# Substitutions in a nanobody against a Cyclophyllidea universal stress protein

The target is the universal stress protein in QAH:OAS from Cyclophyllidea: MAGKGRKIGIPVDGSDNSKKAIYWYLDNVAGKNDYVVFIHVQEILDLPLFHIKSGLSIPSDQWMKAINERIQLDEKISTEVVGMCRTKKIPCDYVTVSDKRPGEGIISIVNDLEIQLIVMGSRGLSTIRRTILGSVSDYVLHHSQVPICIVPPEYTPASPTCP

The starting binder is a nanobody, numbered sequentially along its chain: EVQLVESGGGLVQPGGSLRLSCAASGFLVEDNTMSWVRQAPGKGLEWIGRILIGGITAYNPSLESLVTISRDNSKNTLYLQMNSLRAEDTATYYCARALQYYSSYLFFDLFYVWGQGTTVTVSS

The two are predicted to dock like this:
């Protein structure tokens, strides 16, 4: 039961750097009564209007295929990162940002969910054009009103067992 | 097979309370974002609220004082408690399996599995 814990926001994109950020948090920073919110940052999804404010329209088979692929990606990443927290018995949630400006989306979620600390990886990478989080960390660093930990790509996780 | 079945609807007097149930099969409610939506006769869908994997809830601000979403993971069932019901709450109520999406100017749930709905009528 959440009492006097802190909510930790961890942006993820399925990359090794986002996983290293999770490991660093778990190895070094995780506190008693922490609650982790994973924020999946993905490319903007150009969908027909499914959202609740307008009448629902049923998309074509091609759009449903694209939606299902995004759902499968979300489920894959969610299973993996939620599993990492469950192994350490840390309660967590998972939300998705789909935005042209994902840094702004992260800040909105931080405010909406009252996240108190952000832990994220940095760009550093071999696959620069494939990860959205690198450029996002610069935006979040300059616009966040809560503390941020930026985990460098060179971090090597501790052994499988934590002390 | 994946399935959602709503129940608990019916006739209720103004000011009354009602709890709707949504039984899930083919997946675990505790592993998914789950939402409630409703549709009044002749109107579009209206989002009521959601519960995230870890249990964080959020509600439509216009309904926030009237509704509570909960779940019982041992029964794989989602609930919607409604209080102080009014004639305008007459609607078909659906539960849905959803993904929660944020953008810099828009927030929405993407609903990809739906129940058949249960009808609530608020009338004297």
């Amino acid at each position: 039961m959440a009492g006097k814990g802190r909510k930790i926001g961890i942006p993820v994109d399925g990359s090794d750097n986002s996983k290293k950020a999770i490991y660093w948090y778990l190895d070094n920073v995780a506190g008693k009564n922490d609650y982790v919110v994973f924020i999946h940052v993905q490319e903007i999804l150009d969908l027909p209007l499914f959202h609740i404010k307008s009448g629902l329209s049923i998309p074509s088979d091609q759009w449903m295929k694209a939606i299902n692929e995004r759902i499968q990606l979300d489920e894959k990443i969610s299973t993996e990162v939620v599993g990492m927290c469950r192994t350490k018995k840390i309660p967590c949630d998972y939300v998705t940002v789909s935005d042209k400006r994902p840094g702004e989306g992260i800040i909105s979620i931080v405010n909406d969910l009252e996240i108190q600390l952000i832990v994220m990886g940095s760009r550093g990478l071999s696959t620069i054009r494939r990860t959205i989080l690198g450029s996002v960390s610069d935006y979040v660093l300059h616009h966040s009103q809560v503390p941020i930990c930026i985990v460098p790509p060179e971090y090597t996780p501790a052994s499988p067992t934590c002390p | 097979e994946v399935q959602l079945v709503e129940s608990g609807g019916g006739l209720v007097q103004p000011g009354g309370s009602l709890r709707l149930s949504c039984a899930a099969s083919g997946f675990l409610v505790e592993d998914n974002t789950m939402s409630w939506v409703r549709q009044a006769p002749g109107k579009g869908l209206e989002w009521i609220g959601r519960i995230l994997i870890g249990g964080i809830t959020a509600y439509n601000p216009s309904l926030e004082s009237l509704v509570t979403i909960s779940r019982d993971n041992s029964k794989n069932t989602l609930y919607l408690q409604m209080n102080s019901l009014r004639a305008e709450d007459t609607a078909t109520y659906y539960c849905a399996r959803a993904l929660q999406y944020y953008s810099s100017y828009l927030f929405f749930d993407l609903f990809y599995v739906w129940g058949q709905g249960t009808t609530v009528t608020v009338s004297s």

All structures and binding changes described here are computed predictions, not laboratory measurements.

## Design 1: Y101W

Y101W enlarges an aromatic residue in the binder's CDR3. The starting design cannot be placed reliably on the target, so Tyr101 has no assignable contacts. Predicted affinity is maintained. The variant's placement is also uncertain, which leaves no structural explanation, and the starting design remains the current lead.

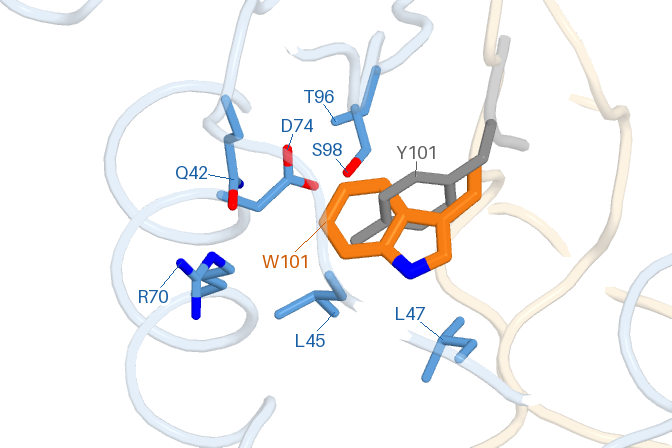
Y101W, with the old side chain in gray, the new one in orange, and target residues including Asp74, Thr96 and Ser98 in blue. Dashes in these pictures mark polar contacts in a single prediction; some don't hold up in repeat predictions, and the text doesn't count them.

## Design 2: D109Q

D109Q removes the negative charge of CDR3 residue Asp109, whose partners are likewise unknown. Under this substitution, the interface is expected to become neither stronger nor weaker. The binding mode stays unresolved, and Asp109 is kept.

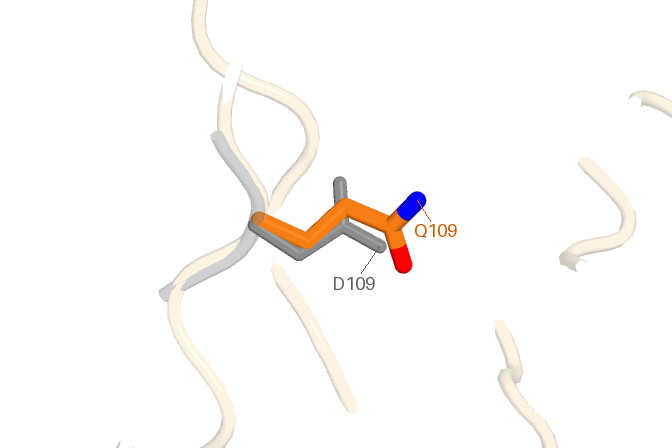
D109Q, with no target residue near enough to be drawn.

## Design 3: Q100L

Q100L exchanges polar Gln100 in CDR3, which has no reliably modelled contacts, for a hydrophobic residue. Benchmarked against the current lead, the variant ranks far higher for predicted binding and is carried forward.

A defined complex now appears. Leu100 rests against target Val95, and its backbone hydrogen-bonds to that of target Thr96. A nonpolar side chain probably suits the valine surface better than an amide does, helping CDR3 align with this target strand.

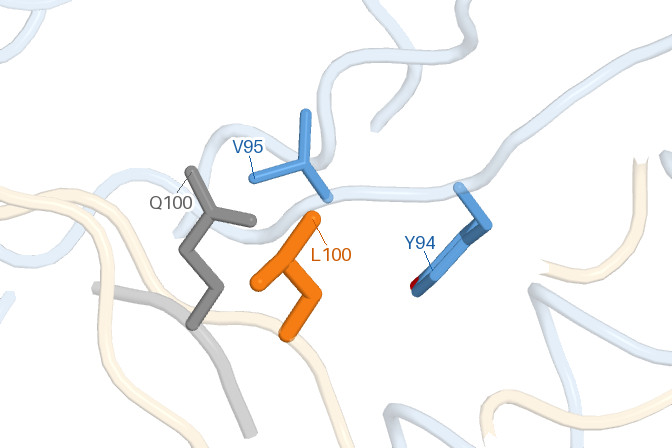
Q100L beside target Tyr94 and Val95.

## Design 4: Y102V

Y102V puts a small branched residue in CDR3. Tyr102 pairs through its backbone with target Thr96 and Ser98, lies against target helix residues Ser108, Ile109 and Asp112, and hydrogen-bonds to that aspartate. As modelled, the variant probably binds less strongly, and it is set aside.

Val102 keeps the backbone pairing and the Ile109 contact but falls short of Ser108 and Asp112. Losing these polar partners appears to outweigh contacts gained elsewhere in the loop.

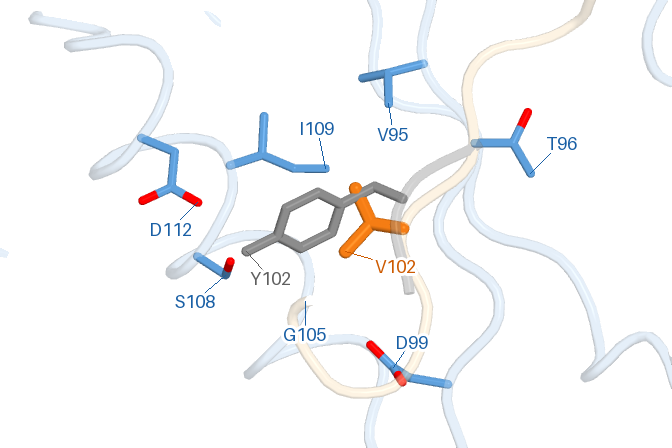
Y102V among target Thr96, Ser108, Ile109 and Asp112.

## Design 5: S104G

S104G removes the side chain of CDR3 residue Ser104, which only grazes target Asp99. The substitution has essentially no effect on predicted binding and is not retained. Gly104 remains just as peripheral, and a hydrogen bond from binder Tyr112 to target Glu75 disappears at no evident cost.

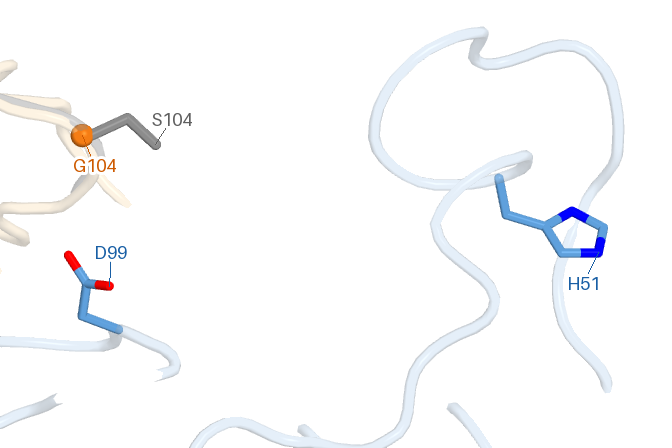
S104G near target His51 and Asp99.

## Design 6: Y105G

Y105G strips the ring from CDR3 residue Tyr105, which leans on target Ser108. Predicted affinity improves, and this design becomes the current lead.

Gly105 makes only glancing contact with target Ser108 and Asp112, but binder Tyr102 gains a hydrogen bond to that serine. The bond from binder Tyr112 to target Glu75 is lost. Less bulk, or glycine's backbone freedom, may let Tyr102 settle better against the helix.

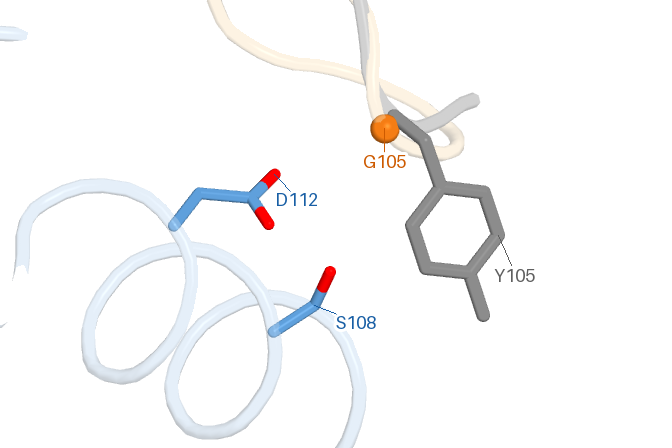
Y105G beside target Ser108 and Asp112.

## Design 7: G54S

G54S adds a small polar side chain in CDR2, where the backbone of Gly54 hydrogen-bonds to target strand residues Cys92 and Asp93. Under G54S, the interface is predicted to become stronger, and the substitution joins the current lead.

Ser54 preserves the backbone bonds and adds a side-chain hydrogen bond to Asp93. A compact donor beside this carboxylate plausibly explains the gain, although packing is lost between binder Ile53 and target Cys92, and between binder Tyr101 and target Leu47.

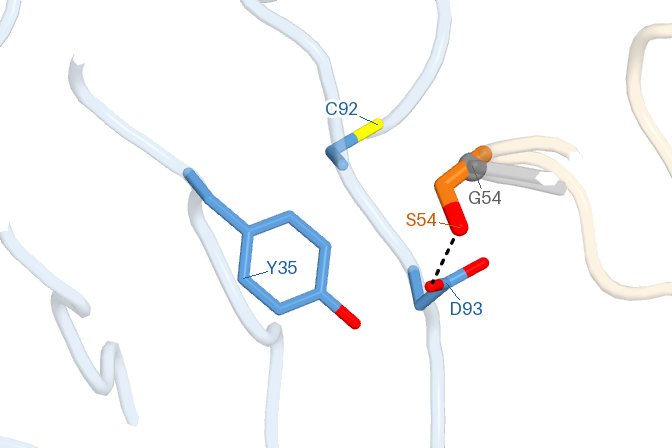
G54S with target Tyr35, Cys92 and Asp93.

## Design 8: Y102N

Y102N places a short amide at binder Tyr102, which now hydrogen-bonds to target Ser108 as well as Asp112. Compared with the current lead, the variant ranks lower for predicted binding and is dropped. Asn102 retains the strand pairing and touches target Ile109, but it seems too short to bring its polar group to either of those partners.

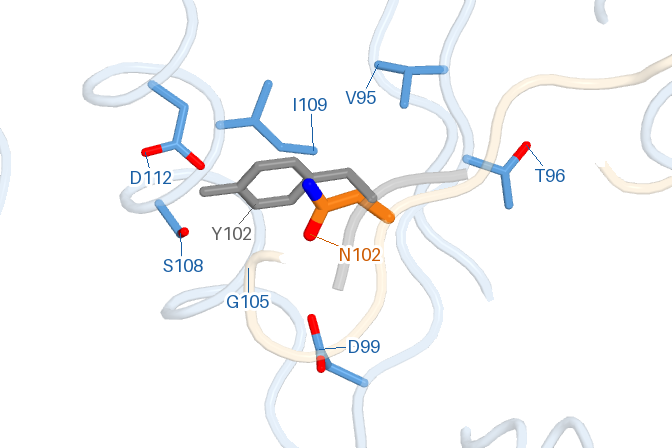
Y102N among target Thr96, Ser108, Ile109 and Asp112.

## Design 9: S103Y

S103Y introduces a ring at CDR3 residue Ser103, which hydrogen-bonds to the backbone of target Ser98. The variant is expected to bind about as strongly, so the serine stays. Tyr103 trades the hydrogen bond for packing against the same residue, and the effects may cancel.

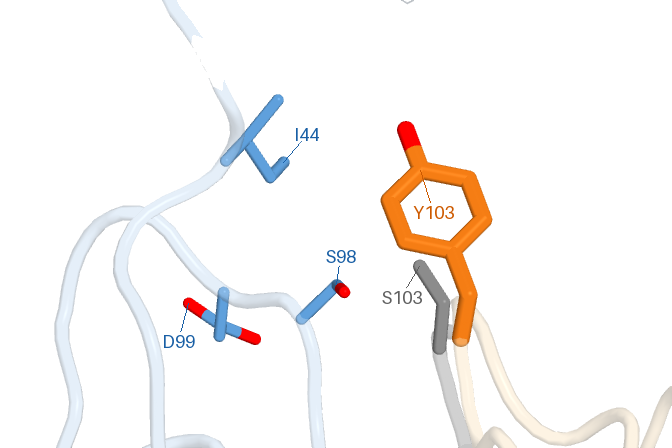
S103Y near target Ile44, Ser98 and Asp99.

## Design 10: Y102L

Y102L puts an aliphatic side chain where binder Tyr102 spans the target's strand and helix. The substitution weakens predicted binding and is not kept.

Leu102 contacts target Val97 and Ile109 and still pairs with Thr96, but loses Ser108 and Asp112. Binder positions 102 and 103 also give up their hydrogen bonds to target Ser98. Hydrophobic packing apparently cannot replace this polar network.

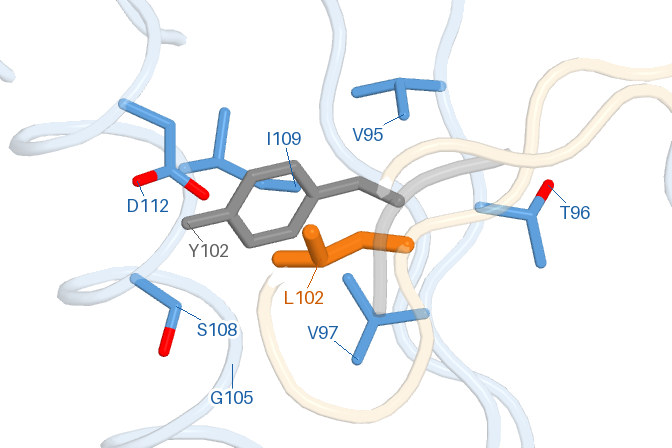
Y102L among target Val97, Ser108, Ile109 and Asp112.

## Design 11: S104T

S104T adds a methyl group to binder Ser104, which lies just within reach of target Asp99. Computed affinity is maintained, and the current lead stands. Thr104 engages the aspartate no further, suggesting, as glycine does, that this side chain contributes little.

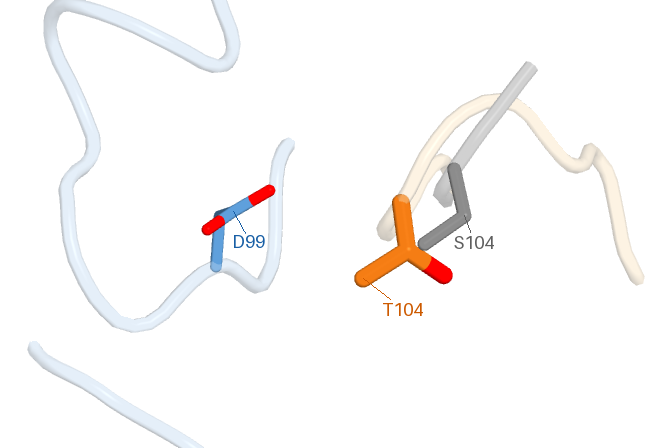
S104T beside target Asp99.

## Design 12: L110V

L110V shortens CDR3 residue Leu110, which sits against Ile71 on a target helix. Under this substitution, the modelled interface is neither stronger nor weaker, and leucine is retained. Val110 still reaches Ile71, so the smaller hydrophobic group appears sufficient.

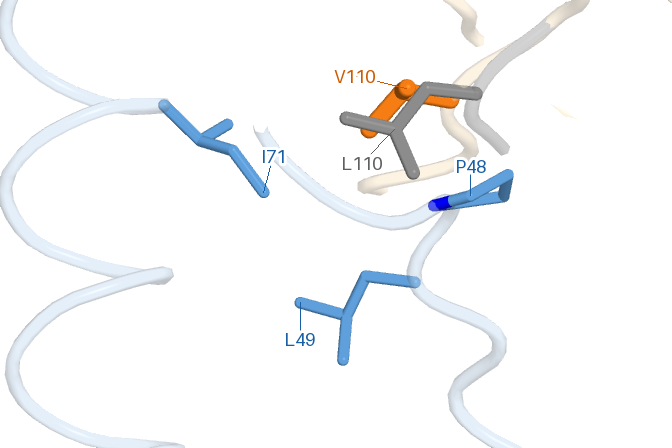
L110V near target Pro48, Leu49 and Ile71.

## Design 13: S54N

S54N puts a larger amide at binder Ser54, which hydrogen-bonds to target Cys92 and Asp93. Against the current lead, the variant ranks lower for predicted binding and is discarded.

Asn54 keeps these bonds, adds another to target Tyr35, and packs against Tyr35 and Asp93. Binder Ile53 also gains packing, while CDR1 residue Glu30 loses its backbone hydrogen bond to target Arg86. The local contacts do not explain the decline, although the larger residue may disturb the seating of CDR1.

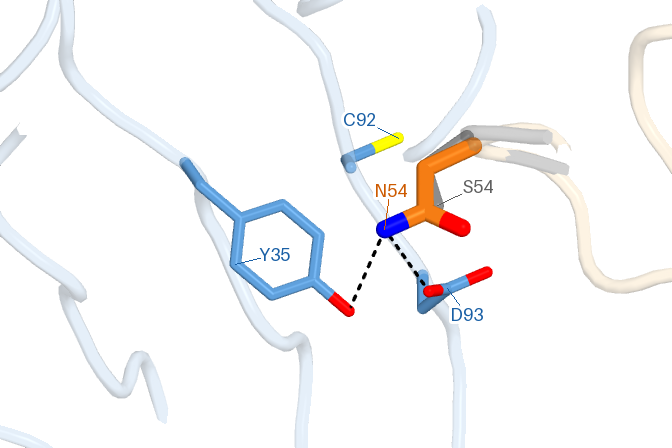
S54N with target Tyr35, Cys92 and Asp93.

## Design 14: I53G

I53G deletes the side chain of CDR2 residue Ile53, which touches target Val82 and bonds through its backbone to target Asp93. As modelled, the variant probably binds about as strongly, and the current lead is unchanged.

Gly53 keeps the Asp93 bond but loses Val82. Binder Ser54 no longer pairs with target Cys92, and packing on target Arg86 passes from binder Glu30, which also loses its hydrogen bond there, to binder Asp31. Why these losses cost so little is unclear.

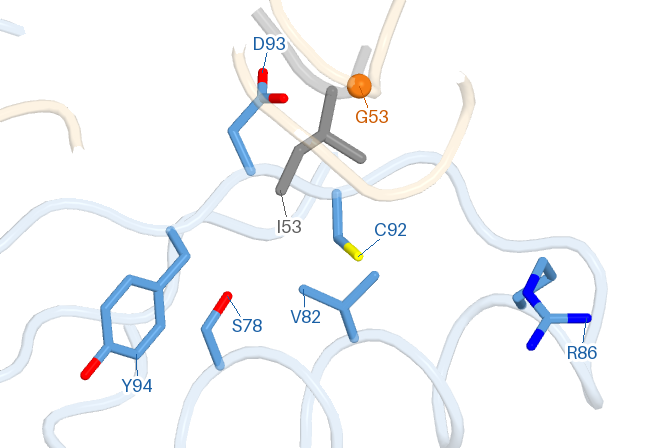
I53G among target Val82, Arg86, Cys92 and Asp93.

## Design 15: L100V

L100V trims binder Leu100, which contacts target Val95 and pairs with target Thr96. The substitution has no appreciable effect on predicted binding, so leucine stays. Val100 preserves both interactions, suggesting that nonpolar character matters more here than exact length.

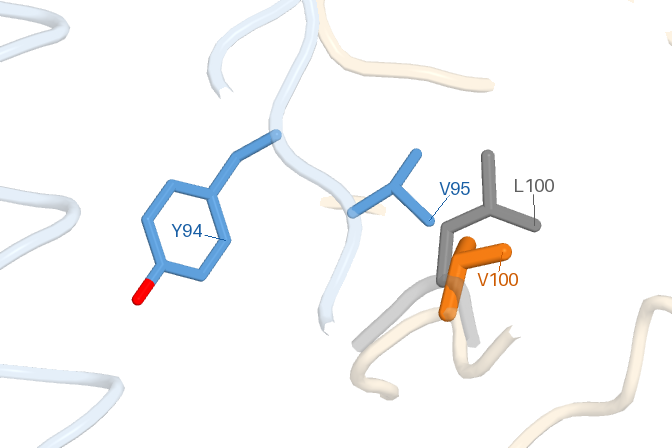
L100V beside target Tyr94 and Val95.

## Design 16: Y102K

Y102K places a long, positively charged side chain where binder Tyr102 meets target Ser108, Ile109 and Asp112. Predicted affinity is maintained, and tyrosine remains in the current lead.

Lys102 keeps the strand pairing, lies along Ile109, hydrogen-bonds to Ser108 and forms a salt bridge with Asp112. Valine, asparagine and leucine all miss these last polar partners, so the position seems to need reach and a hydrogen-bond donor more than a ring.

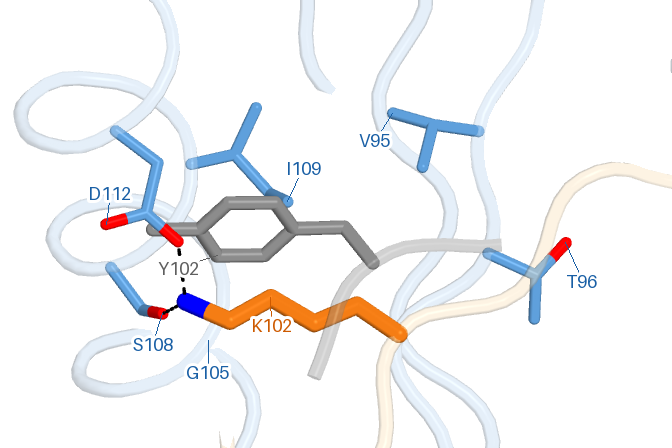
Y102K among target Thr96, Ser108, Ile109 and Asp112.

## Design 17: L99M

L99M introduces a more flexible chain at CDR3 residue Leu99, which rests on target Ile71 and Asp74. Under L99M, the interface is expected to stay about as strong, and the substitution is not adopted. Met99 keeps the Asp74 contact and swaps Ile71 for target Tyr94, apparently an even exchange.

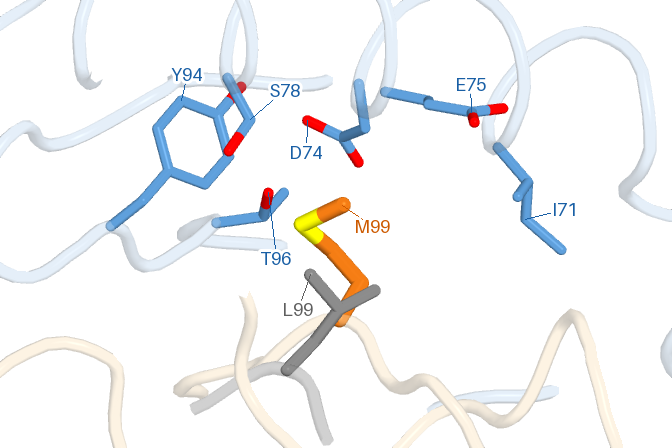
L99M near target Ile71, Asp74 and Tyr94.

## The best design and what the target favors

Design 7, which carries G54S, Q100L and Y105G, is the best overall. Its interface is modelled with confidence, and its predicted binding is far better than that of the starting design.

Its sequence is: EVQLVESGGGLVQPGGSLRLSCAASGFLVEDNTMSWVRQAPGKGLEWIGRILISGITAYNPSLESLVTISRDNSKNTLYLQMNSLRAEDTATYYCARALLYYSSGLFFDLFYVWGQGTTVTVSS

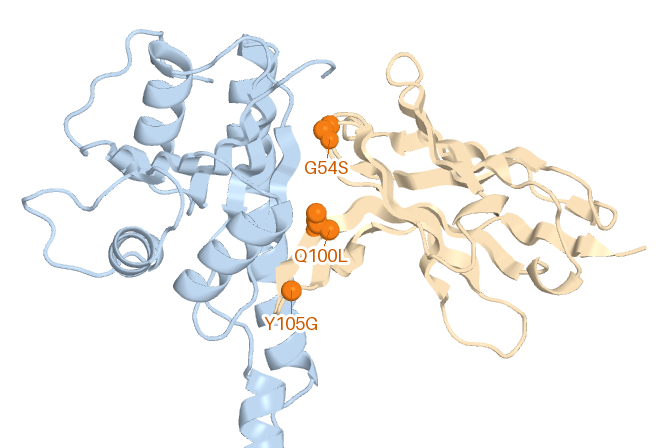
The final complex, with the target in pale blue, the binder in pale orange and the side chains that differ from the start as orange spheres.

The predictions favor a CDR3 whose backbone pairs with the target strand at Thr96 and Ser98. Binder position 100 is best served by a nonpolar residue, leucine or valine, against target Val95. Position 102 favors a long side chain with a donor at its tip, tyrosine or lysine, that runs past target Ile109 to Ser108 and Asp112. Glycine is preferred to tyrosine at binder position 105, and in CDR2 a small hydroxyl at position 54 suits target Asp93.

The modelled interface also includes salt bridges from binder Asp31 to target Arg86 and from binder Arg97 to target Glu75, while binder Phe107 covers target Val95, Ile109 and Leu113. These binder positions are not varied, so their importance is untested. Binder positions 53, 99, 103, 104 and 110 tolerate the substitutions tried, without predicted gain.

The predictions disfavor glutamine at binder position 100, asparagine at 54, and side chains at 102 that cannot bond to the polar residues of the target helix. Extra contacts alone do not ensure better predicted binding.